# Shaping a minibinder against a PucR family regulator

Target, a PucR family transcriptional regulator from Actinomycetes (possibly a single domain): MPERVPGAVLGTAPAVPWTRLAEGVRQARLAAEHGRTSGAPVASFADLAGRGLSALLDPETTGAFAEAALAPLVAADRTGPGDLVESLRVWLAAHGQWEPAAARLGVHRHTLRKRIRRAEDLLGRDLDSPGVRAELWLALHPPS

Starting binder, 64 residues: MSSKERIIEILEQIFEKSGGKDERERAVLSRALEDLKERMKDPKEPGSIAFEFGGLIIYIEFDP

Predicted complex (target, then binder):
Amino acid sequence: MPERVPGAVLGTAPAVPWTRLAEGVRQARLAAEHGRTSGAPVASFADLAGRGLSALLDPETTGAFAEAALAPLVAADRTGPGDLVESLRVWLAAHGQWEPAAARLGVHRHTLRKRIRRAEDLLGRDLDSPGVRAELWLALHPPS
Amino acid sequence: MSSKERIIEILEQIFEKSGGKDERERAVLSRALEDLKERMKDPKEPGSIAFEFGGLIIYIEFDP
Repeated sequence: MPERVPGAVLGTAPAVPWTRLAEGVRQARLAAEHGRTSGAPVASFADLAGRGLSALLDPETTGAFAEAALAPLVAADRTGPGDLVESLRVWLAAHGQWEPAAARLGVHRHTLRKRIRRAEDLLGRDLDSPGVRAELWLALHPPS
Repeated sequence: MSSKERIIEILEQIFEKSGGKDERERAVLSRALEDLKERMKDPKEPGSIAFEFGGLIIYIEFDP
């Protein structure tokens, strides 16, 4: 974990029309706050935004989210064959498509469907939901 | 070097890279630097400042 920057930090954001000045200041402040926690005393919101949403997430908070979100699968994997977390990760990476995901895992599609159905039951979440898929993707790929 | 001195150095570097050809931009930076020096006479003073320069919004936060 990078050490917190002590003292002063500086953040930047692109200039905006005066009618949106508060938005521009908020972006620069968010960049500064990210820099403070990530060991960078100077940070650019445009650069962070260009690296995607995950670059803006706090690693400690994201790690806690991942642990809580995946706990039922991790527990089941510990006492069973150990394939649920990996199967979910590959299935999400394949956009929820059965044949490409099964091929990547080296299993028949019926085997993968059983695993994903079990994962869905354990999580109590609708895996067809785009929001749920996004949350699980972030949990499976925490920033490092 | 204090964190105030480091920030002034960084602001001067940003000014140099942004060109600083516009008299209004130079005046904005000069005022921002002077305000920064005045507000930083106590190194334990928390606070923040924000201003526009060189097509950017610049936000500086001080944490004692």

The site centres on a target strand running from A8 to P14, flanked by loop residues including R4, G7 and A15. Nearby are a helical face spanning L21 to R36 and a patch formed by P41 and V42. The binder's strand 2 pairs with the target strand through backbone hydrogen bonds, while its helix 1 rests against the target's A8, L10 and V42.

Every structure and binding outcome here comes from computation, and none has been measured. Each step makes one or two replacements in the template, the best design so far, and is judged against it.

## Strand 2 and its surroundings

Problem 1. What does L11F+E61L, spanning the binder's helix 1 and strand 2, do to the starting design?

Solution. The modelled interface deteriorates. In the template, L11 rests on the target's L10, while E61 pairs with the backbone of target V9 and forms a salt bridge with R36, despite the like charge of E33 nearby. The variant cannot be placed reliably, so its contacts are unknown. Extra bulk at 11 or lost charge at 61 could be responsible.

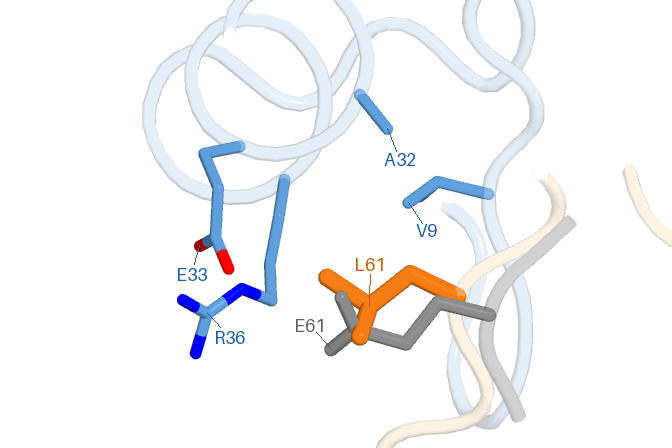
E61L is shown beside target V9, A32, E33 and R36, with the old side chain gray, the new one orange and target residues blue. Only one of the repeated predictions is pictured each time, with dashes for its possible hydrogen bonds; the description keeps to bonds found in a majority of the models.

Problem 2. How does Y59M, midway along the binder's strand 2, fare?

Solution. The modelled interface holds steady. Methionine keeps the backbone bond to target G11 and the packing on A28 and R29, but loses A32. The binder's E61 picks up A32 while giving up its salt bridge with R36. A flexible nonpolar chain seems an adequate substitute for the ring, though the template keeps Y59.

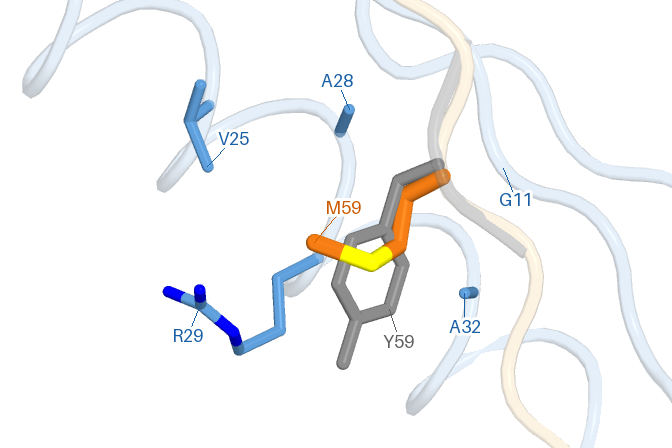
Y59M is shown with target G11, V25, A28, R29 and A32.

Problem 3. What follows from L56K at the start of the binder's strand 2?

Solution. There is no real change in the modelled interface. Leucine lies against target T12, whereas lysine only grazes T12 through A15, and the binder's K4 gains contact with target A8. The leucine's packing therefore appears dispensable. The template stays as it is.

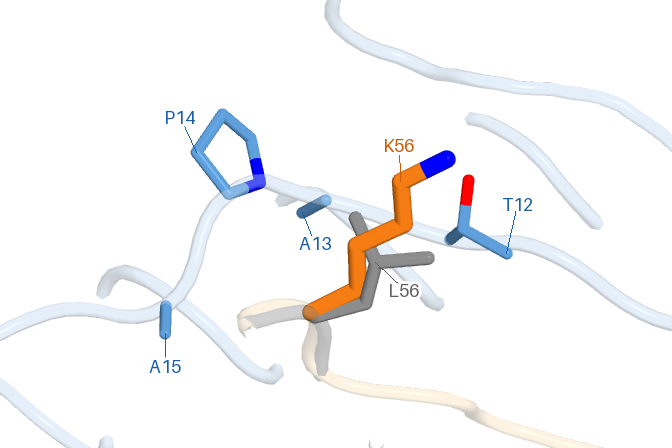
L56K is shown with target T12, A13, P14 and A15.

## The face of helix 1

Problem 4. What is the effect of I7V in the binder's helix 1?

Solution. The modelled interface improves, and V7 enters the template. Isoleucine touches target A8 and L10; valine, one carbon smaller, touches both and V9 too. The binder's K4 and R6 now reach target G7 and P41 respectively, although E61 loses a hydrogen bond to R36. The smaller side chain may let the helix settle closer.

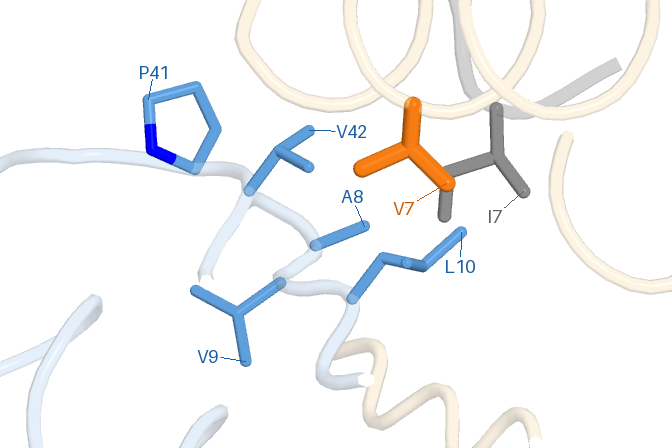
I7V is shown with target A8, V9, L10, P41 and V42.

Problem 5. One turn along the binder's helix, what does I10E do?

Solution. It improves the modelled interface and is carried forward. Both side chains lie against target V42, and the binder's S3 gains a hydrogen bond to the backbone of target P6. Glutamate may pack through its carbon stem while its charge faces water, but it gains no salt bridge, and the contacts only partly explain the result.

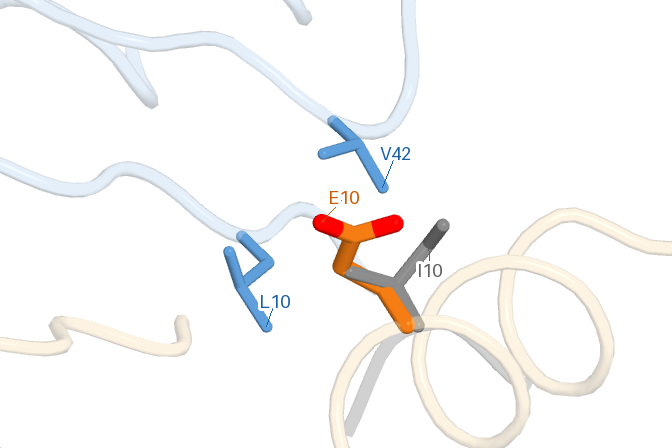
I10E is shown with target L10 and V42.

## Strand 2 and the turn leading into it

Problem 6. How does the larger ring of Y59W fare on the binder's strand 2?

Solution. The modelled interface is essentially unchanged, so Y59 remains. Tryptophan preserves the backbone bond to target G11 and the contacts with A28 and R29, trading A32 for V25. The binder's E61 adds packing on target V9. Together with methionine, this suggests that the helical face accepts several large, mostly nonpolar shapes.

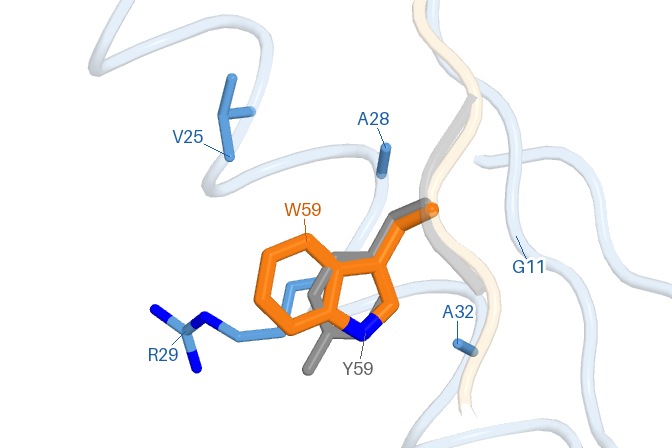
Y59W is shown with target G11, V25, A28, R29 and A32.

Problem 7. What comes of K4R+I57L, in the binder's helix 1 and strand 2?

Solution. The pair leaves the modelled interface level and is not kept. The binder's K4 only brushes target A8, while the arginine replacing it lies against G7. At 57, leucine retains the backbone bond to target A13 and the packing on A15 and G24, but reaches L21 instead of V25. Both replacements preserve the side chain's chemistry, which may explain the tolerance.

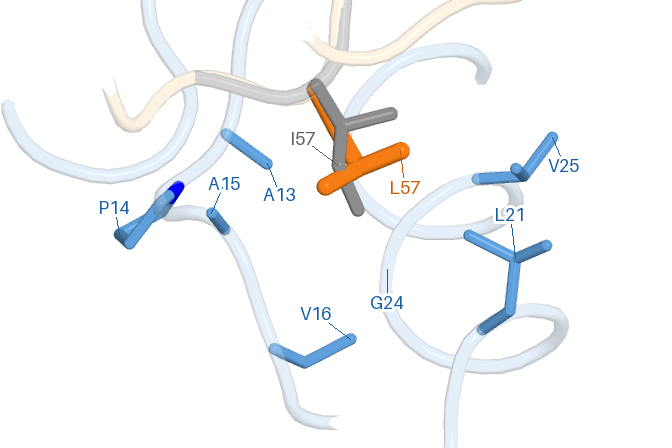
I57L is shown with target A13, A15, L21, G24 and V25.

Problem 8. What happens with L56I+E61I, near opposite ends of the binder's strand 2?

Solution. The modelled interface deteriorates, and the template stands. Position 56 still touches target T12. I61 keeps the backbone bond to target V9 and packs against A32, E33 and R36, but cannot form a salt bridge. The binder's D63 also loses a salt bridge with R36, and S3 its bond to target P6. Binder I57 and Y59 gain target A28 and V25 respectively, while Y59 loses A32.

A hydrocarbon probably suits the charged surroundings of 61 poorly, although this pair does not isolate that replacement.

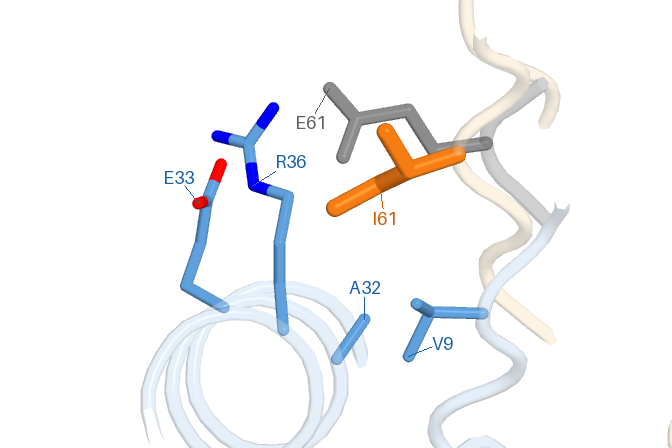
E61I is shown with target V9, A32, E33 and R36.

Problem 9. How does F53I+G55D, in the binder's strand 1 and the following turn, fare?

Solution. The modelled interface improves, and both replacements join the template. Neither residue at 53 makes lasting contact with the target, and position 55 keeps its backbone bond to target A15. Elsewhere, the binder's V7 gains target P41, and I58 takes over from L56 against target T12. The turn may sit differently, but the credit cannot be divided between the two replacements.

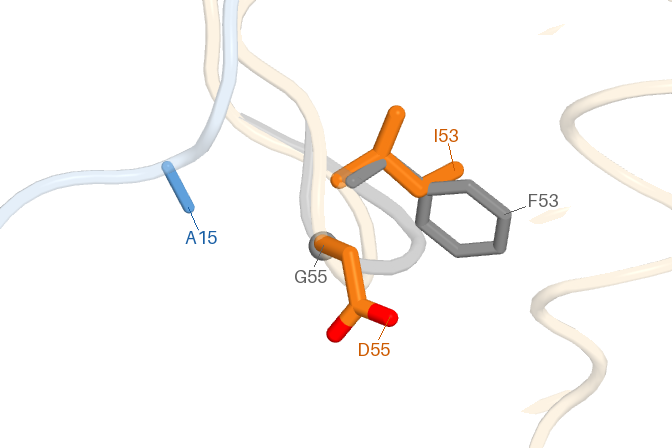
G55D and F53I are shown with target A15.

## Nonpolar patches on the target

Problem 10. What does R6I do in the binder's helix 1?

Solution. The modelled interface neither gains nor loses. Arginine and isoleucine both rest on target P41, suggesting that this contact uses arginine's carbon stem and has little need of its charge. R6 stays in the template.

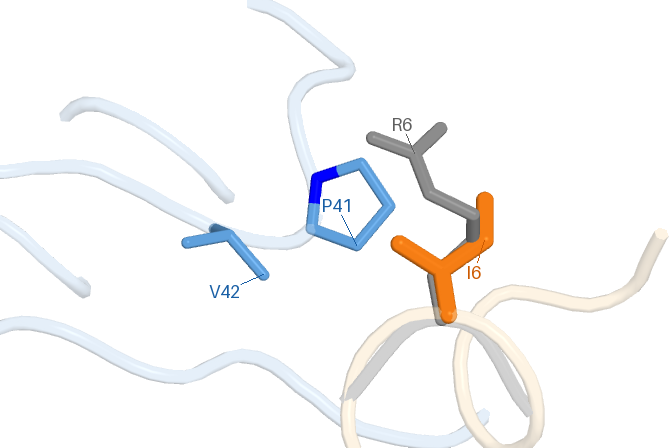
R6I is shown with target P41 and V42.

Problem 11. What results from E52L+I57T, one replacement on each binder strand?

Solution. The modelled interface stays about the same, and neither is adopted. Position 52 shifts its contact from target A15 to L21. T57 keeps the backbone bond to target A13 and the packing on G24 and V25, exchanges packing on A15 for A13, and adds a hydrogen bond to the backbone of P14. That bond may offset threonine's smaller nonpolar surface, as may the leucine at 52.

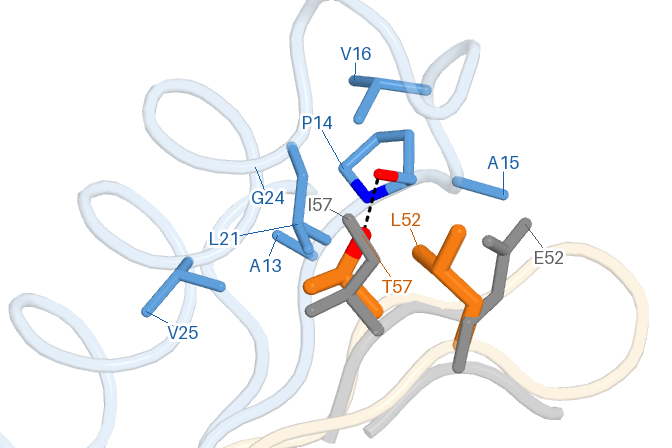
I57T and E52L are shown with target A13, P14, A15, L21, G24 and V25.

Problem 12. How does I58F fare on the binder's strand 2?

Solution. The modelled interface deteriorates sharply, so I58 stays. Phenylalanine touches target L10 and T12 just as isoleucine does, and the only contact lost is between binder V7 and target P41. That hardly explains so large a drop. One possibility is that the rigid ring crowds the space around target L10 and displaces helix 1.

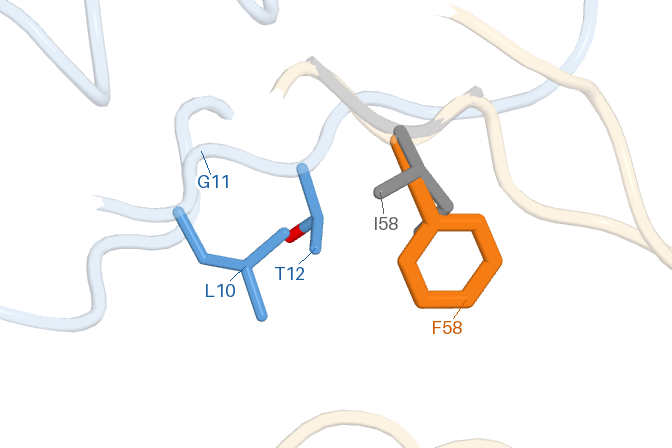
I58F is shown with target L10, G11 and T12.

## The binder's tail and helices

Problem 13. What is the effect of E16R+D63S, in the binder's helix 1 and tail?

Solution. No clear shift appears in the modelled interface, and the template is retained. Position 16 has no persistent target contact with either residue. S63 loses aspartate's salt bridge with target R4, but keeps the backbone bond to G7 and adds another hydrogen bond to that backbone, which may compensate.

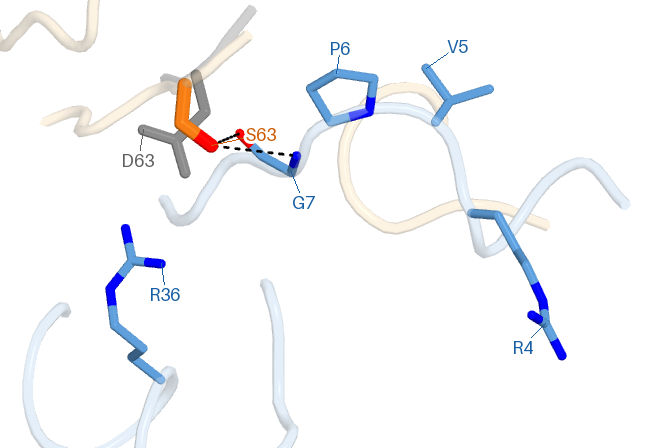
D63S is shown with target R4, P6, G7 and R36.

Problem 14. What does M40V+D63E do in the binder's helix 2 and tail?

Solution. The modelled interface improves, and the pair is carried forward. V40 packs against target A8, which methionine only skims. The longer E63 keeps the backbone bond to target G7, forms salt bridges with both R4 and R36, and packs on G7 and R36. Meanwhile, binder S3 loses a bond to target A8, and V7 loses A8 and V9. Either replacement, or both, could supply the gain.

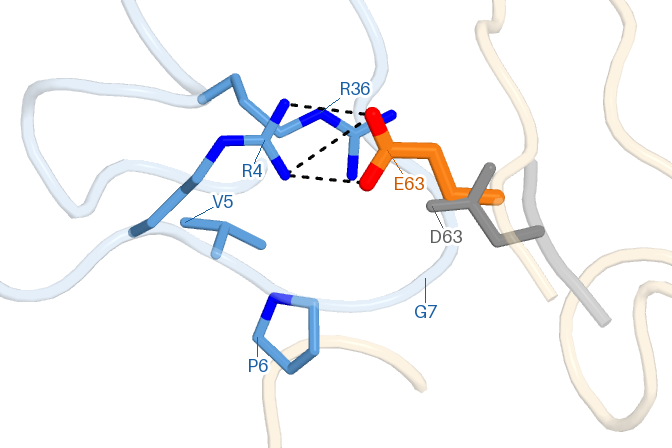
D63E is shown with target R4, P6, G7 and R36.

Problem 15. How does E10Y+D55V, in the binder's helix 1 and the turn between its strands, fare?

Solution. The modelled interface is much as before, so the pair is set aside. Y10 adds target L10 and T12 to the existing V42 contact, while the binder's R6 loses V42. V55 retains the backbone bond to target A15, which needs no particular side chain. Broader contact brings no predicted advantage here.

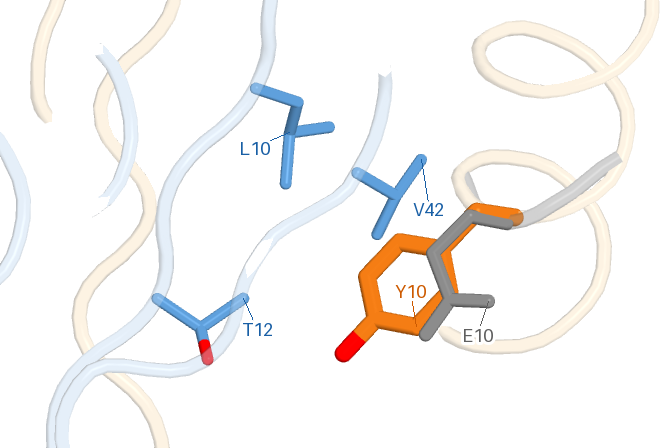
E10Y is shown with target L10, T12 and V42.

Problem 16. What follows from E63Q in the binder's tail?

Solution. The modelled interface holds its ground, and E63 remains. Glutamine loses the salt bridges with target R4 and R36 but keeps the backbone bond to G7 and the packing on G7 and R36. The charge thus seems to add little, and the gain in step 14 more likely reflects side-chain length at 63, V40, or both.

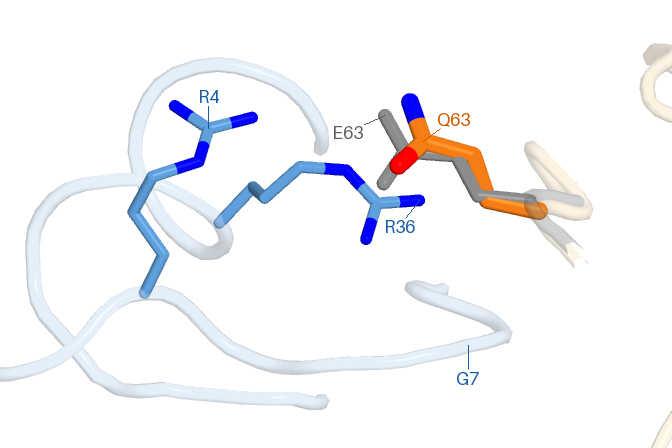
E63Q is shown with target R4, G7 and R36.

## The assembled interface

The best design carries I7V+I10E+M40V+F53I+G55D+D63E. Its interface is confidently predicted and greatly improved over the starting model.

Its sequence is: MSSKERVIEELEQIFEKSGGKDERERAVLSRALEDLKERVKDPKEPGSIAFEIGDLIIYIEFEP

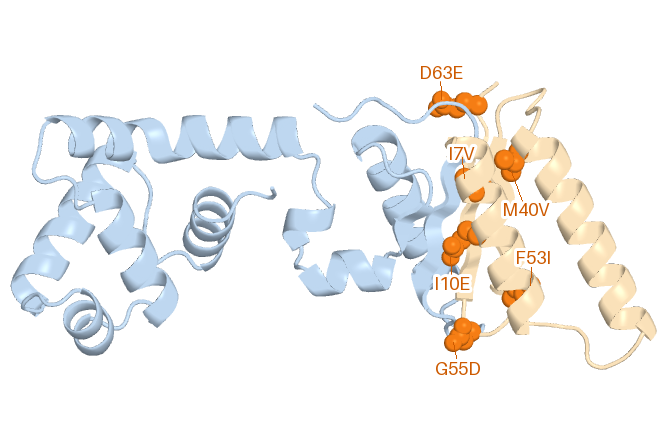
The final complex is shown with the target pale blue, the binder pale orange and side chains that differ from the start as orange spheres.

## What this target wants

The predictions favor a binder that extends the target's strand, with binder positions 55, 57, 59, 61 and 63 bonding to the backbone of target A15, A13, G11, V9 and G7 respectively. Around the target's L10, they favor aliphatic binder side chains: V7, L11, I58 and I60. Valine is preferred to isoleucine at 7, and phenylalanine at 58 is the clearest thing to avoid.

Against the target's helix, binder position 57 accepts isoleucine, leucine or threonine in the combinations tried, and 59 accepts tyrosine, methionine or tryptophan. Glutamate is the safer choice at 61: both designs with a hydrocarbon there have poorer modelled interfaces, although each carries a second replacement and the salt bridge is lost harmlessly in step 2.

At binder position 10, the predictions prefer glutamate to isoleucine. They also favor I53 with D55, and V40 with a long polar side chain at 63, charged or neutral. Positions 6 and 56 tolerate changes of charge, and added contacts or salt bridges alone are an unreliable guide to predicted binding.